# A nanobody against ClpS, edit by edit

Our target is the ATP-dependent Clp protease adaptor protein ClpS, from Bacteroidota: MNTPHIHIYAAVKPEEEHDVDVLTDVQQPWSLIVWNDEVNTFDWVIETLVDVCGHSEEQAEQCALMIHFKGKYAVKNGDYDTLKPMCDAITERGIGATVETVADK

Our starting binder is this nanobody: EVQLVESGGGLVKPGGSLRLSCAASGFTLSDLINAWFRQAPGKEREFVSAISSNGITLYADSVKGRFTISRDNAKNSLYLQMNSLRAEDTAVYYCAAGNSDRFSGEMDYWGQGTLVTVSS

This is the structural model for those sequences.
Amino acid sequence: MNTPHIHIYAAVKPEEEHDVDVLTDVQQPWSLIVWNDEVNTFDWVIETLVDVCGHSEEQAEQCALMIHFKGKYAVKNGDYDTLKPMCDAITERGIGATVETVADK
Amino acid sequence: EVQLVESGGGLVKPGGSLRLSCAASGFTLSDLINAWFRQAPGKEREFVSAISSNGITLYADSVKGRFTISRDNAKNSLYLQMNSLRAEDTAVYYCAAGNSDRFSGEMDYWGQGTLVTVSS
Repeated sequence: MNTPHIHIYAAVKPEEEHDVDVLTDVQQPWSLIVWNDEVNTFDWVIETLVDVCGHSEEQAEQCALMIHFKGKYAVKNGDYDTLKPMCDAITERGIGATVETVADK
Repeated sequence: EVQLVESGGGLVKPGGSLRLSCAASGFTLSDLINAWFRQAPGKEREFVSAISSNGITLYADSVKGRFTISRDNAKNSLYLQMNSLRAEDTAVYYCAAGNSDRFSGEMDYWGQGTLVTVSS
């Protein structure tokens, strides 16, 4: 089986724009990325997104479809301190997840 | 007994349109996730579009805005309206349906495919 392991670490606290005193963007966009896998069911992923992220069942189903067909999906954006506990709860349930920065070009 | 049968493929010029149909028998399409995939010669099969049991739709980026998936529950049929066709859309198109007990892997049911050729 040549499927990559889920161990990508993206929860880094980068300092943006070193030495820029005025530019403090309190809305630094972080994304909670959920990854596809061969172990979990759609129902389990959907239930997890409802319970952990507060999605409606419809939103969770759309996210699960995106993850399944595209390999991964950003299921929630927000502050790192908000997303990290969610990420930990998801991974504790056996689902691959990371918190990553979304850098706009 | 369980069958998915695609139709509506053919030869079309770039910029043209085609509507693919997929008739299901032996099961109810709306109980499952339904999808279209395509495979061009020498390439891997790729995702095109999906519709959930609740009617939530998903599209590959390459077809978004040009293709529309729909389902007619009374006819137990799945459709793919393809507009603004391009040469790179040339492929065999497959209808598929699956119960999502497994989060990954192949869909449970597949049709035999219908060929779409976009040629200038």

The site on ClpS includes a loop from Asn36 to Thr41, helical residues Phe42 and Val45, and a helical stretch from Glu58 to Lys70. Numbering runs sequentially along each chain, with no antibody scheme. Every structure and every effect on binding you will meet comes from a computer prediction, with nothing measured.

## CDR2 and the helical face

We begin with p.Leu58Tyr/p.Arg102Leu. The binder's Leu58 rests on target Leu65, Met66 and Phe69, while Arg102 in CDR3 only grazes target Asn40 and Phe42. With these edits, the binder is predicted to grip worse. No reliable pose emerges, so we cannot trace the cause, and the start remains our working design.

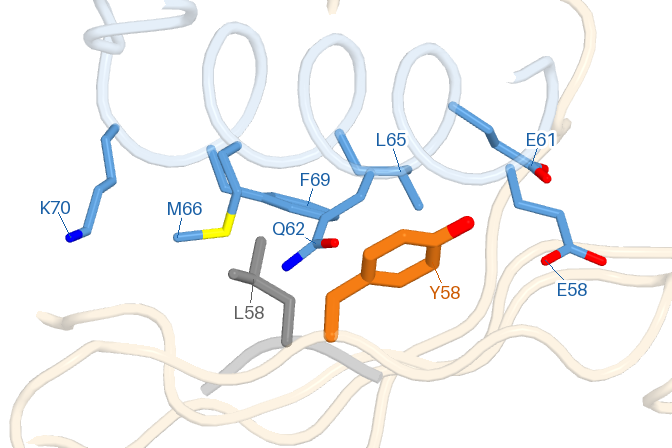
Here p.Leu58Tyr sits by target Leu65, Met66 and Phe69, with the old side chain gray, the new one orange and target residues blue. Each close-up shows one of several predicted models, with close polar atoms joined by dashes; only those that persist from model to model count as bonds in the text.

Next comes p.Ala50Arg/p.Ile56Thr. Ala50 touches target Phe69, and Ile56 lies against target Glu58 and Gln62. The computed effect on binding is unfavorable, and we drop the pair. The pose is uncertain; a long, charged arginine may not fit beside Phe69, but the edits are not separated.

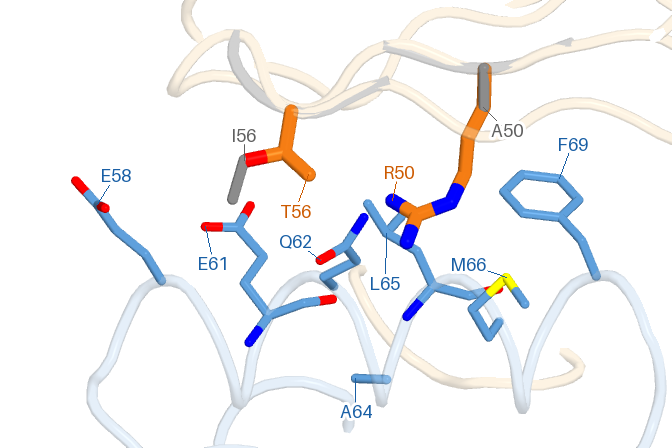
The p.Ala50Arg/p.Ile56Thr variant is laid onto the earlier pose, near target Glu58, Gln62 and Phe69.

Now take p.Tyr59Ala, at a residue whose backbone hydrogen-bonds to target Lys70. The modelled complex binds about as tightly as the working design, so we keep tyrosine. That bond disappears, and one from the backbone of binder Thr57 to target Gln62 perhaps compensates.

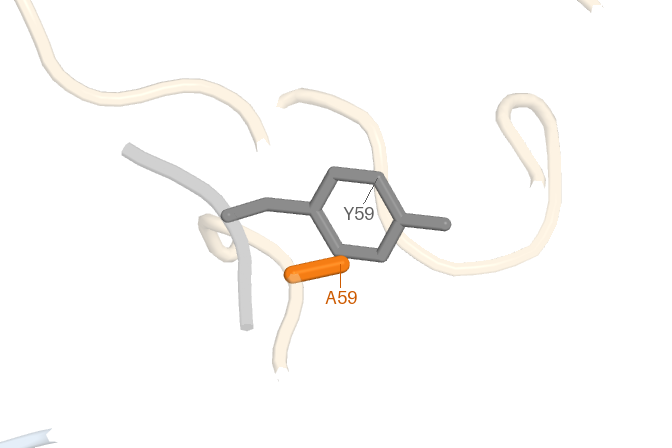
This is p.Tyr59Ala, with no target residue near enough to draw.

The edit p.Leu58Trp replaces just the leucine lying on target Leu65, Met66 and Phe69. The predicted grip is worse, and leucine stays. The variant cannot be placed with confidence, possibly because the broad ring is a poor fit against this helix.

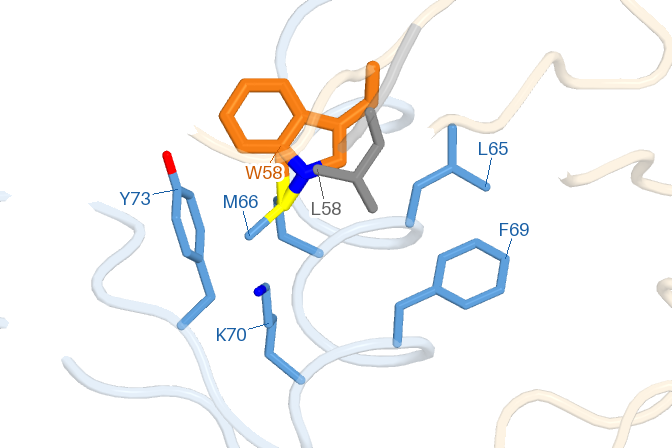
We see p.Leu58Trp beside target Leu65, Met66, Phe69, Lys70 and Tyr73.

In p.Ile33Leu/p.Ile56Val, we change Ile33 in CDR1, which touches target Phe42, Leu65 and Phe69, and Ile56, beside target Glu58 and Gln62. The expected effect is essentially nil, and neither edit is kept. Leu33 holds the same partners, Val56 meets target Glu61 and Gln62, and binder Met107 leaves Phe69. Similar greasy side chains seem to do similar work.

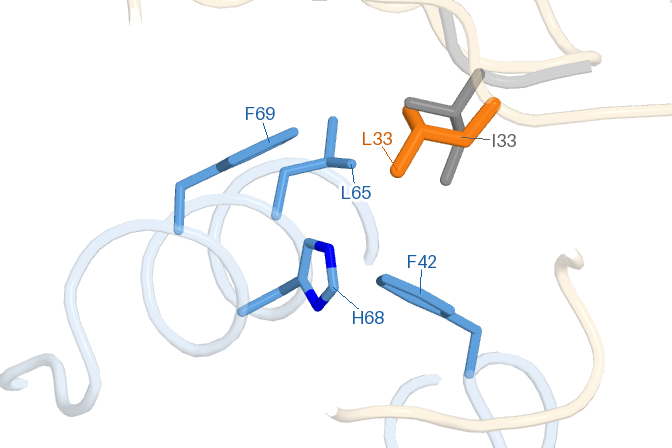
The edit p.Ile33Leu appears among target Phe42, Leu65, His68 and Phe69.

## CDR3 between loop and helices

Now consider p.Phe103Ile. The binder's Phe103 nestles among target Asn36, Thr41, Phe42, Val45, Ala64, Ile67 and His68, and its backbone bonds to Asn40 and His68. This complex is predicted to bind more tightly, and it becomes our working design. Ile103 gives up Asn36 and Thr41 but retains the rest, while binder Asp101 gains a backbone bond with target Phe42. The smaller, branched side chain may let CDR3 settle more comfortably into this hydrophobic pocket.

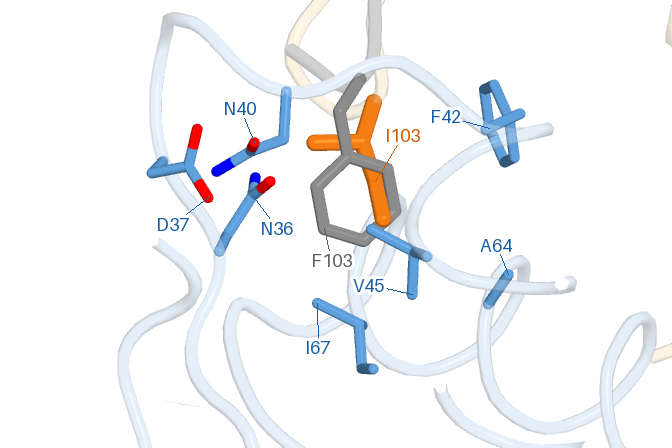
Here p.Phe103Ile is surrounded by target Asn40, Phe42, Val45, Ala64 and Ile67.

Next is p.Ser104Asp/p.Glu106Lys. Ser104 hydrogen-bonds to the backbone of target Asp37 and touches Glu38; Glu106 has no steady partner. With these edits, the modelled binder grips better, and we carry both forward. Binder residues 103 and 104 now pair backbone to backbone with Asp37, and the backbones of 104 and 106 bond to target His68. The backbone bonds from binder 101 to Phe42 and from 103 to His68 are lost. A shift in loop shape may explain the gain, but we cannot credit either edit alone.

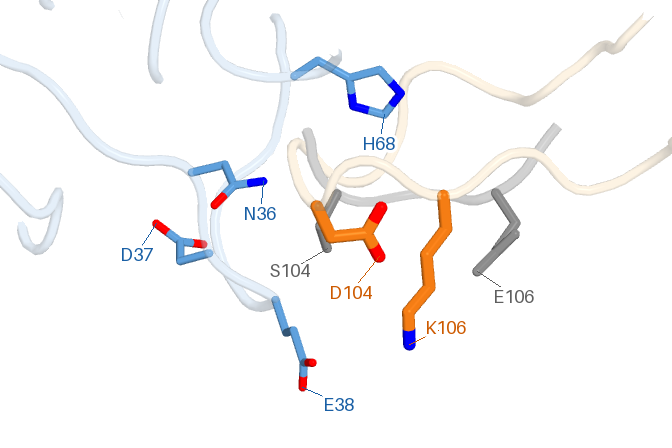
The pair p.Ser104Asp/p.Glu106Lys is shown with target Asn36, Asp37, Glu38 and His68.

## Around the target's His68 and Met66

We turn to p.Leu58Phe/p.Asp104Ile. Leu58 now touches target Leu65 and Met66, while Asp104 contacts target Asp37, Glu38 and His68. The computed effect is strongly unfavorable, and we keep neither. There is no dependable pose to interpret, though the ring at 58 recalls the tryptophan result.

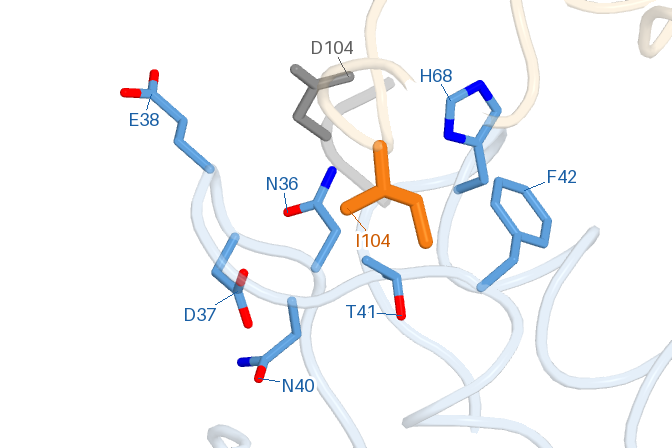
With the variant laid onto the earlier pose, p.Asp104Ile sits near target Asp37, Glu38 and His68.

The design p.Asp101Ser/p.Gly105Phe changes Asp101, which brushes target Asn40, Thr41 and Phe42, and Gly105, whose backbone bonds to target His68. The complex is expected to bind far less tightly than the working design, which stands. Ser101 makes a backbone bond with Phe42, and Phe105 leans on Phe42 and His68. However, binder Ile103 loses its backbone bond with target Asp37 and its packing against Asn40 and His68, despite gaining other contacts. The loop may have been pushed from its seat.

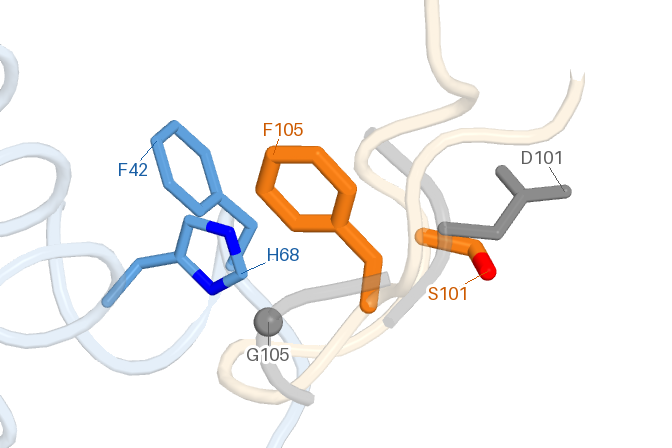
With the old binder laid onto the new pose, p.Asp101Ser/p.Gly105Phe appears by target Phe42 and His68.

What about p.Leu58Met, at the leucine touching target Leu65 and Met66? The binder is predicted to grip worse, so leucine stays. Methionine keeps both partners and reaches target Phe69, while binder Ile103 loses touch with target Phe42. Extra reach apparently counts for less here than leucine's compact shape.

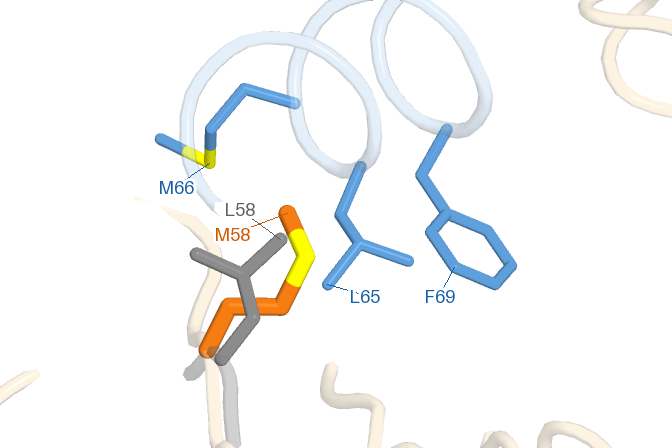
We see p.Leu58Met against target Leu65, Met66 and Phe69.

In p.Ile103Leu/p.Asp104Ser, we alter the isoleucine in the pocket and the aspartate beside target Asp37, Glu38 and His68. The modelled effect is strongly unfavorable, and both edits are dropped. The backbone bonds to the target loop survive, but neither residue now contacts His68. That loss may matter, though either edit could be responsible.

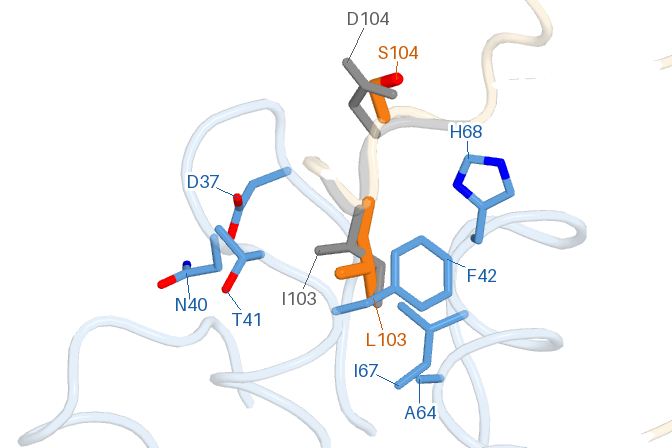
Here p.Ile103Leu/p.Asp104Ser lies among target Asp37, Asn40, Phe42, Ile67 and His68.

The edit p.Asp104Thr changes that same aspartate alone. The predicted complex binds far less tightly, so aspartate stays. Thr104 retains the backbone bond to target His68 but loses Asp37 and Glu38. Serine kept those loop contacts in the previous design, so they may not be the whole story. Aspartate perhaps favors a loop shape that serves both sides.

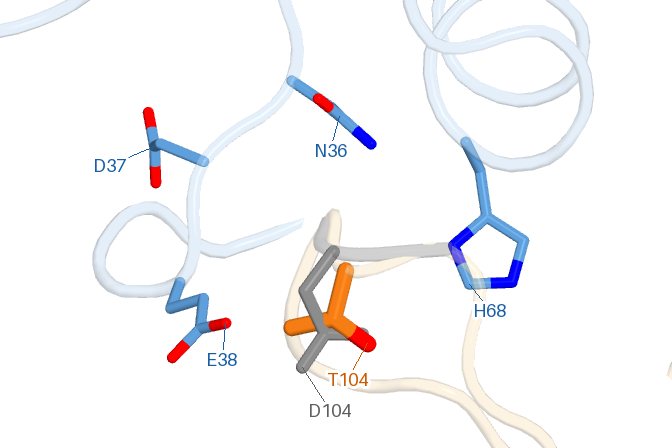
The edit p.Asp104Thr is drawn with target Asn36, Asp37, Glu38 and His68.

## Around the target's Phe42

Now comes p.Asp101Tyr, at a residue only skimming target Asn40, Thr41 and Phe42. The computed grip is worse, and we leave the edit behind. Tyr101 rests on Thr41 and makes a backbone bond with Phe42, but binder Ser52 loses its hydrogen bond to target Glu61, and binder Ile56 leaves target Glu58. The local gain may come at CDR2's expense.

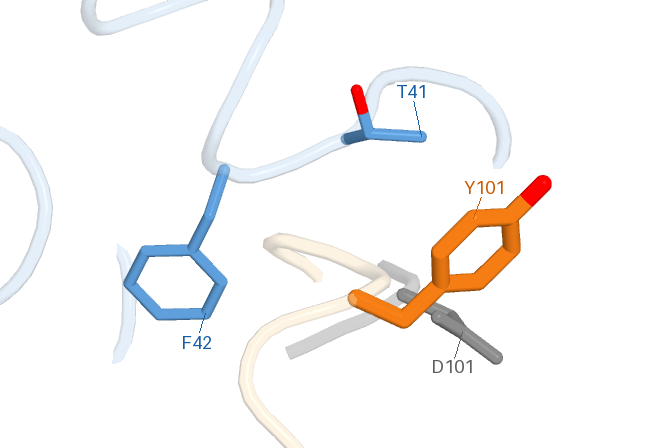
This view shows p.Asp101Tyr beside target Thr41 and Phe42.

Next door, p.Ser100Thr changes a serine that touches target Phe42 and pairs with its backbone. The predicted effect is favorable, and threonine joins the working design. The contacts are unchanged, so they do not explain the gain. Threonine's extra methyl group might steady the backbone or fit the ring more snugly.

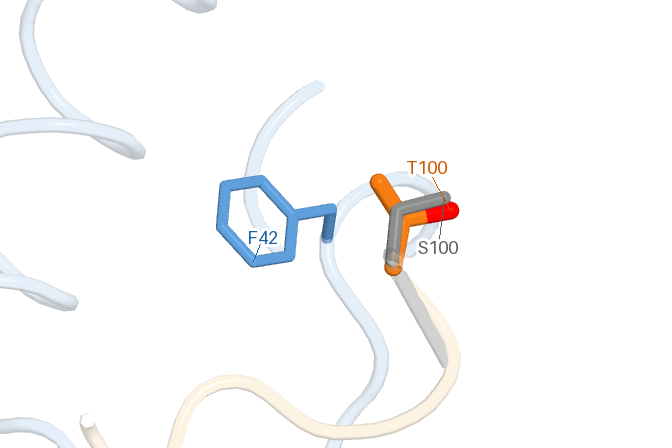
Here p.Ser100Thr sits next to target Phe42.

Then we have p.Ile103Trp/p.Gly105Gln. Ile103 fills the pocket and makes backbone bonds with target Asp37 and Asn40; Gly105 bonds to target His68. The modelled complex binds less tightly than the working design, and we keep neither edit. Trp103 reaches further, to target Val34, Trp35 and Ile95, and Gln105 touches target Gly71. Yet the backbone bonds from binder 103 to Asn40 and from 104 to Asp37 vanish, suggesting that added bulk disturbs the pairing of the loops.

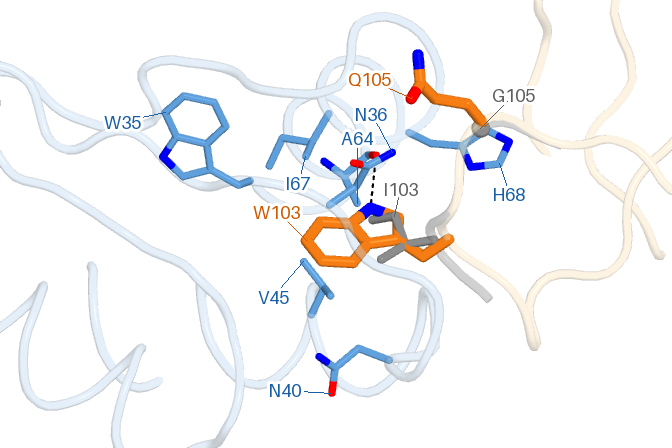
The pair p.Ile103Trp/p.Gly105Gln appears with target Trp35, Asn40, Val45, Ala64 and His68.

In p.Ile33Tyr/p.Thr100Tyr, both old residues touch target Phe42, and Ile33 also meets target Leu65 and Phe69. The binder is expected to grip worse, so the working design stands. Tyr33 adds a hydrogen bond to target His68 and Tyr100 one to target Glu61. Meanwhile, position 100 loses its backbone bond with Phe42 and binder Ser52 its bond to Glu61, plausibly a poor exchange.

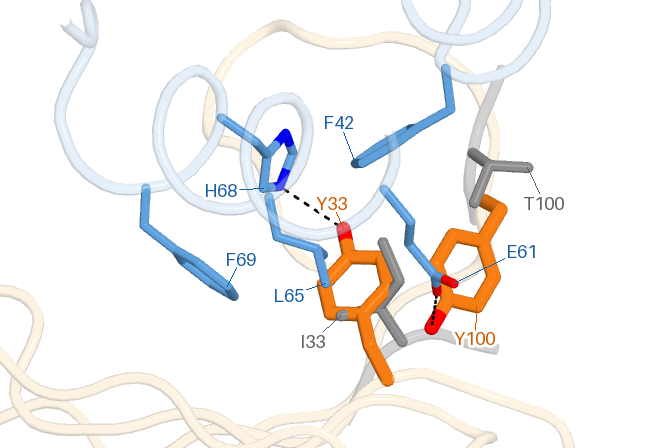
We see p.Ile33Tyr/p.Thr100Tyr with target Phe42, Glu61, Leu65, His68 and Phe69.

## The acidic edges of the site

The edit p.Ile56Val shortens a side chain now touching target Glu58, Glu61, Gln62 and Leu65. The computed effect is about neutral, and we retain isoleucine. Valine keeps only Glu61 and Gln62, which suggests the other contacts contribute little.

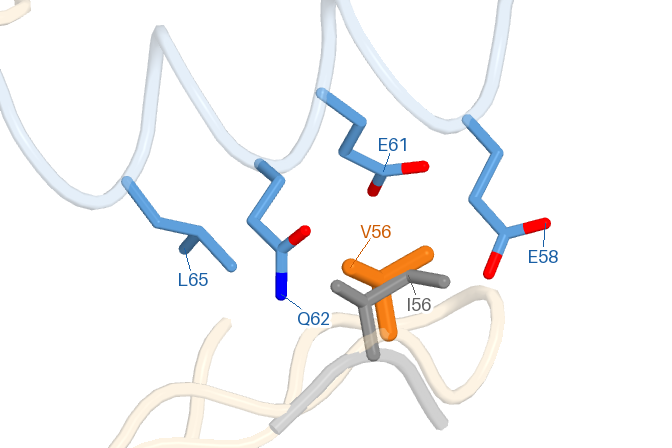
Here p.Ile56Val faces target Glu58, Glu61, Gln62 and Leu65.

Now take p.Ile33Ala/p.Asp104Lys. Ile33 lies on target Phe42, Leu65 and Phe69, and Asp104 contacts target Asp37, Glu38 and His68. The complex is predicted to bind far less tightly, and neither edit is kept. Lys104 forms a salt bridge with Glu38 but loses His68, Ala33 scarcely reaches Phe69, and binder Thr100 and Ile103 lose backbone bonds. The charge pair apparently cannot offset these losses, though we cannot divide the blame.

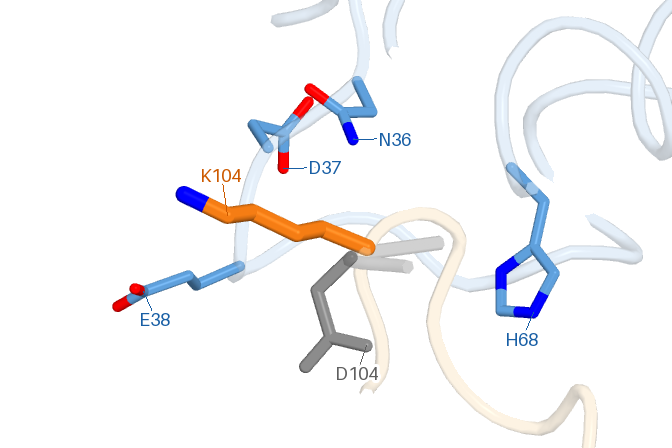
The edit p.Asp104Lys is shown near target Asn36, Asp37, Glu38 and His68.

## The whole interface

The best design carries p.Ser100Thr/p.Phe103Ile/p.Ser104Asp/p.Glu106Lys. It is predicted to bind far better than the start, with a confidently modelled interface.

Here is its sequence: EVQLVESGGGLVKPGGSLRLSCAASGFTLSDLINAWFRQAPGKEREFVSAISSNGITLYADSVKGRFTISRDNAKNSLYLQMNSLRAEDTAVYYCAAGNTDRIDGKMDYWGQGTLVTVSS

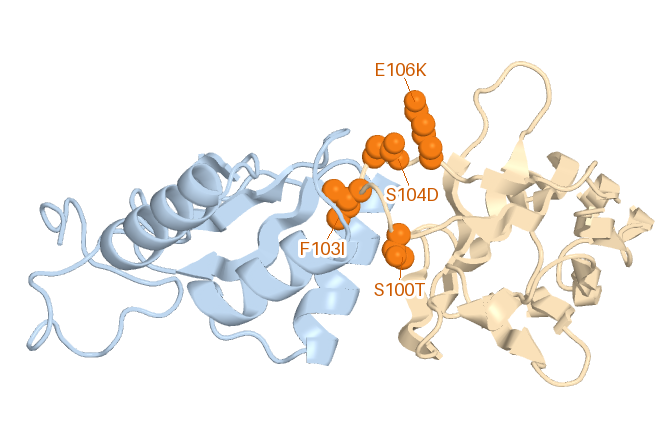
The final complex shows the target in pale blue, the binder in pale orange and the side chains that differ from the start as orange spheres.

So what does ClpS want from a binder? The predictions favor a CDR3 whose backbone hydrogen-bonds to target Asp37, Asn40, Phe42 and His68. On that loop, they favor isoleucine at 103 for the hydrophobic pocket, threonine at 100 against Phe42, and aspartate at 104 despite its acidic neighbors, accompanied by Gly105 and Lys106. Against target Leu65, Met66 and Phe69, they favor medium aliphatic side chains: leucine at binder 58, and isoleucine or probably leucine at 33. Binder Ala35, Phe37, Phe47, Ala50 and Met107 surround target Phe69, binder Ser52 and Asn54 hydrogen-bond to target Glu61, and position 56 accepts isoleucine or valine.

The predictions argue against rings or methionine at binder 58, tyrosine at 101, replacing Asp104 and, on the evidence of paired edits, bulk at 103 and 105. Above all, they favor preserving the existing fit and backbone pairing over adding contacts with larger side chains.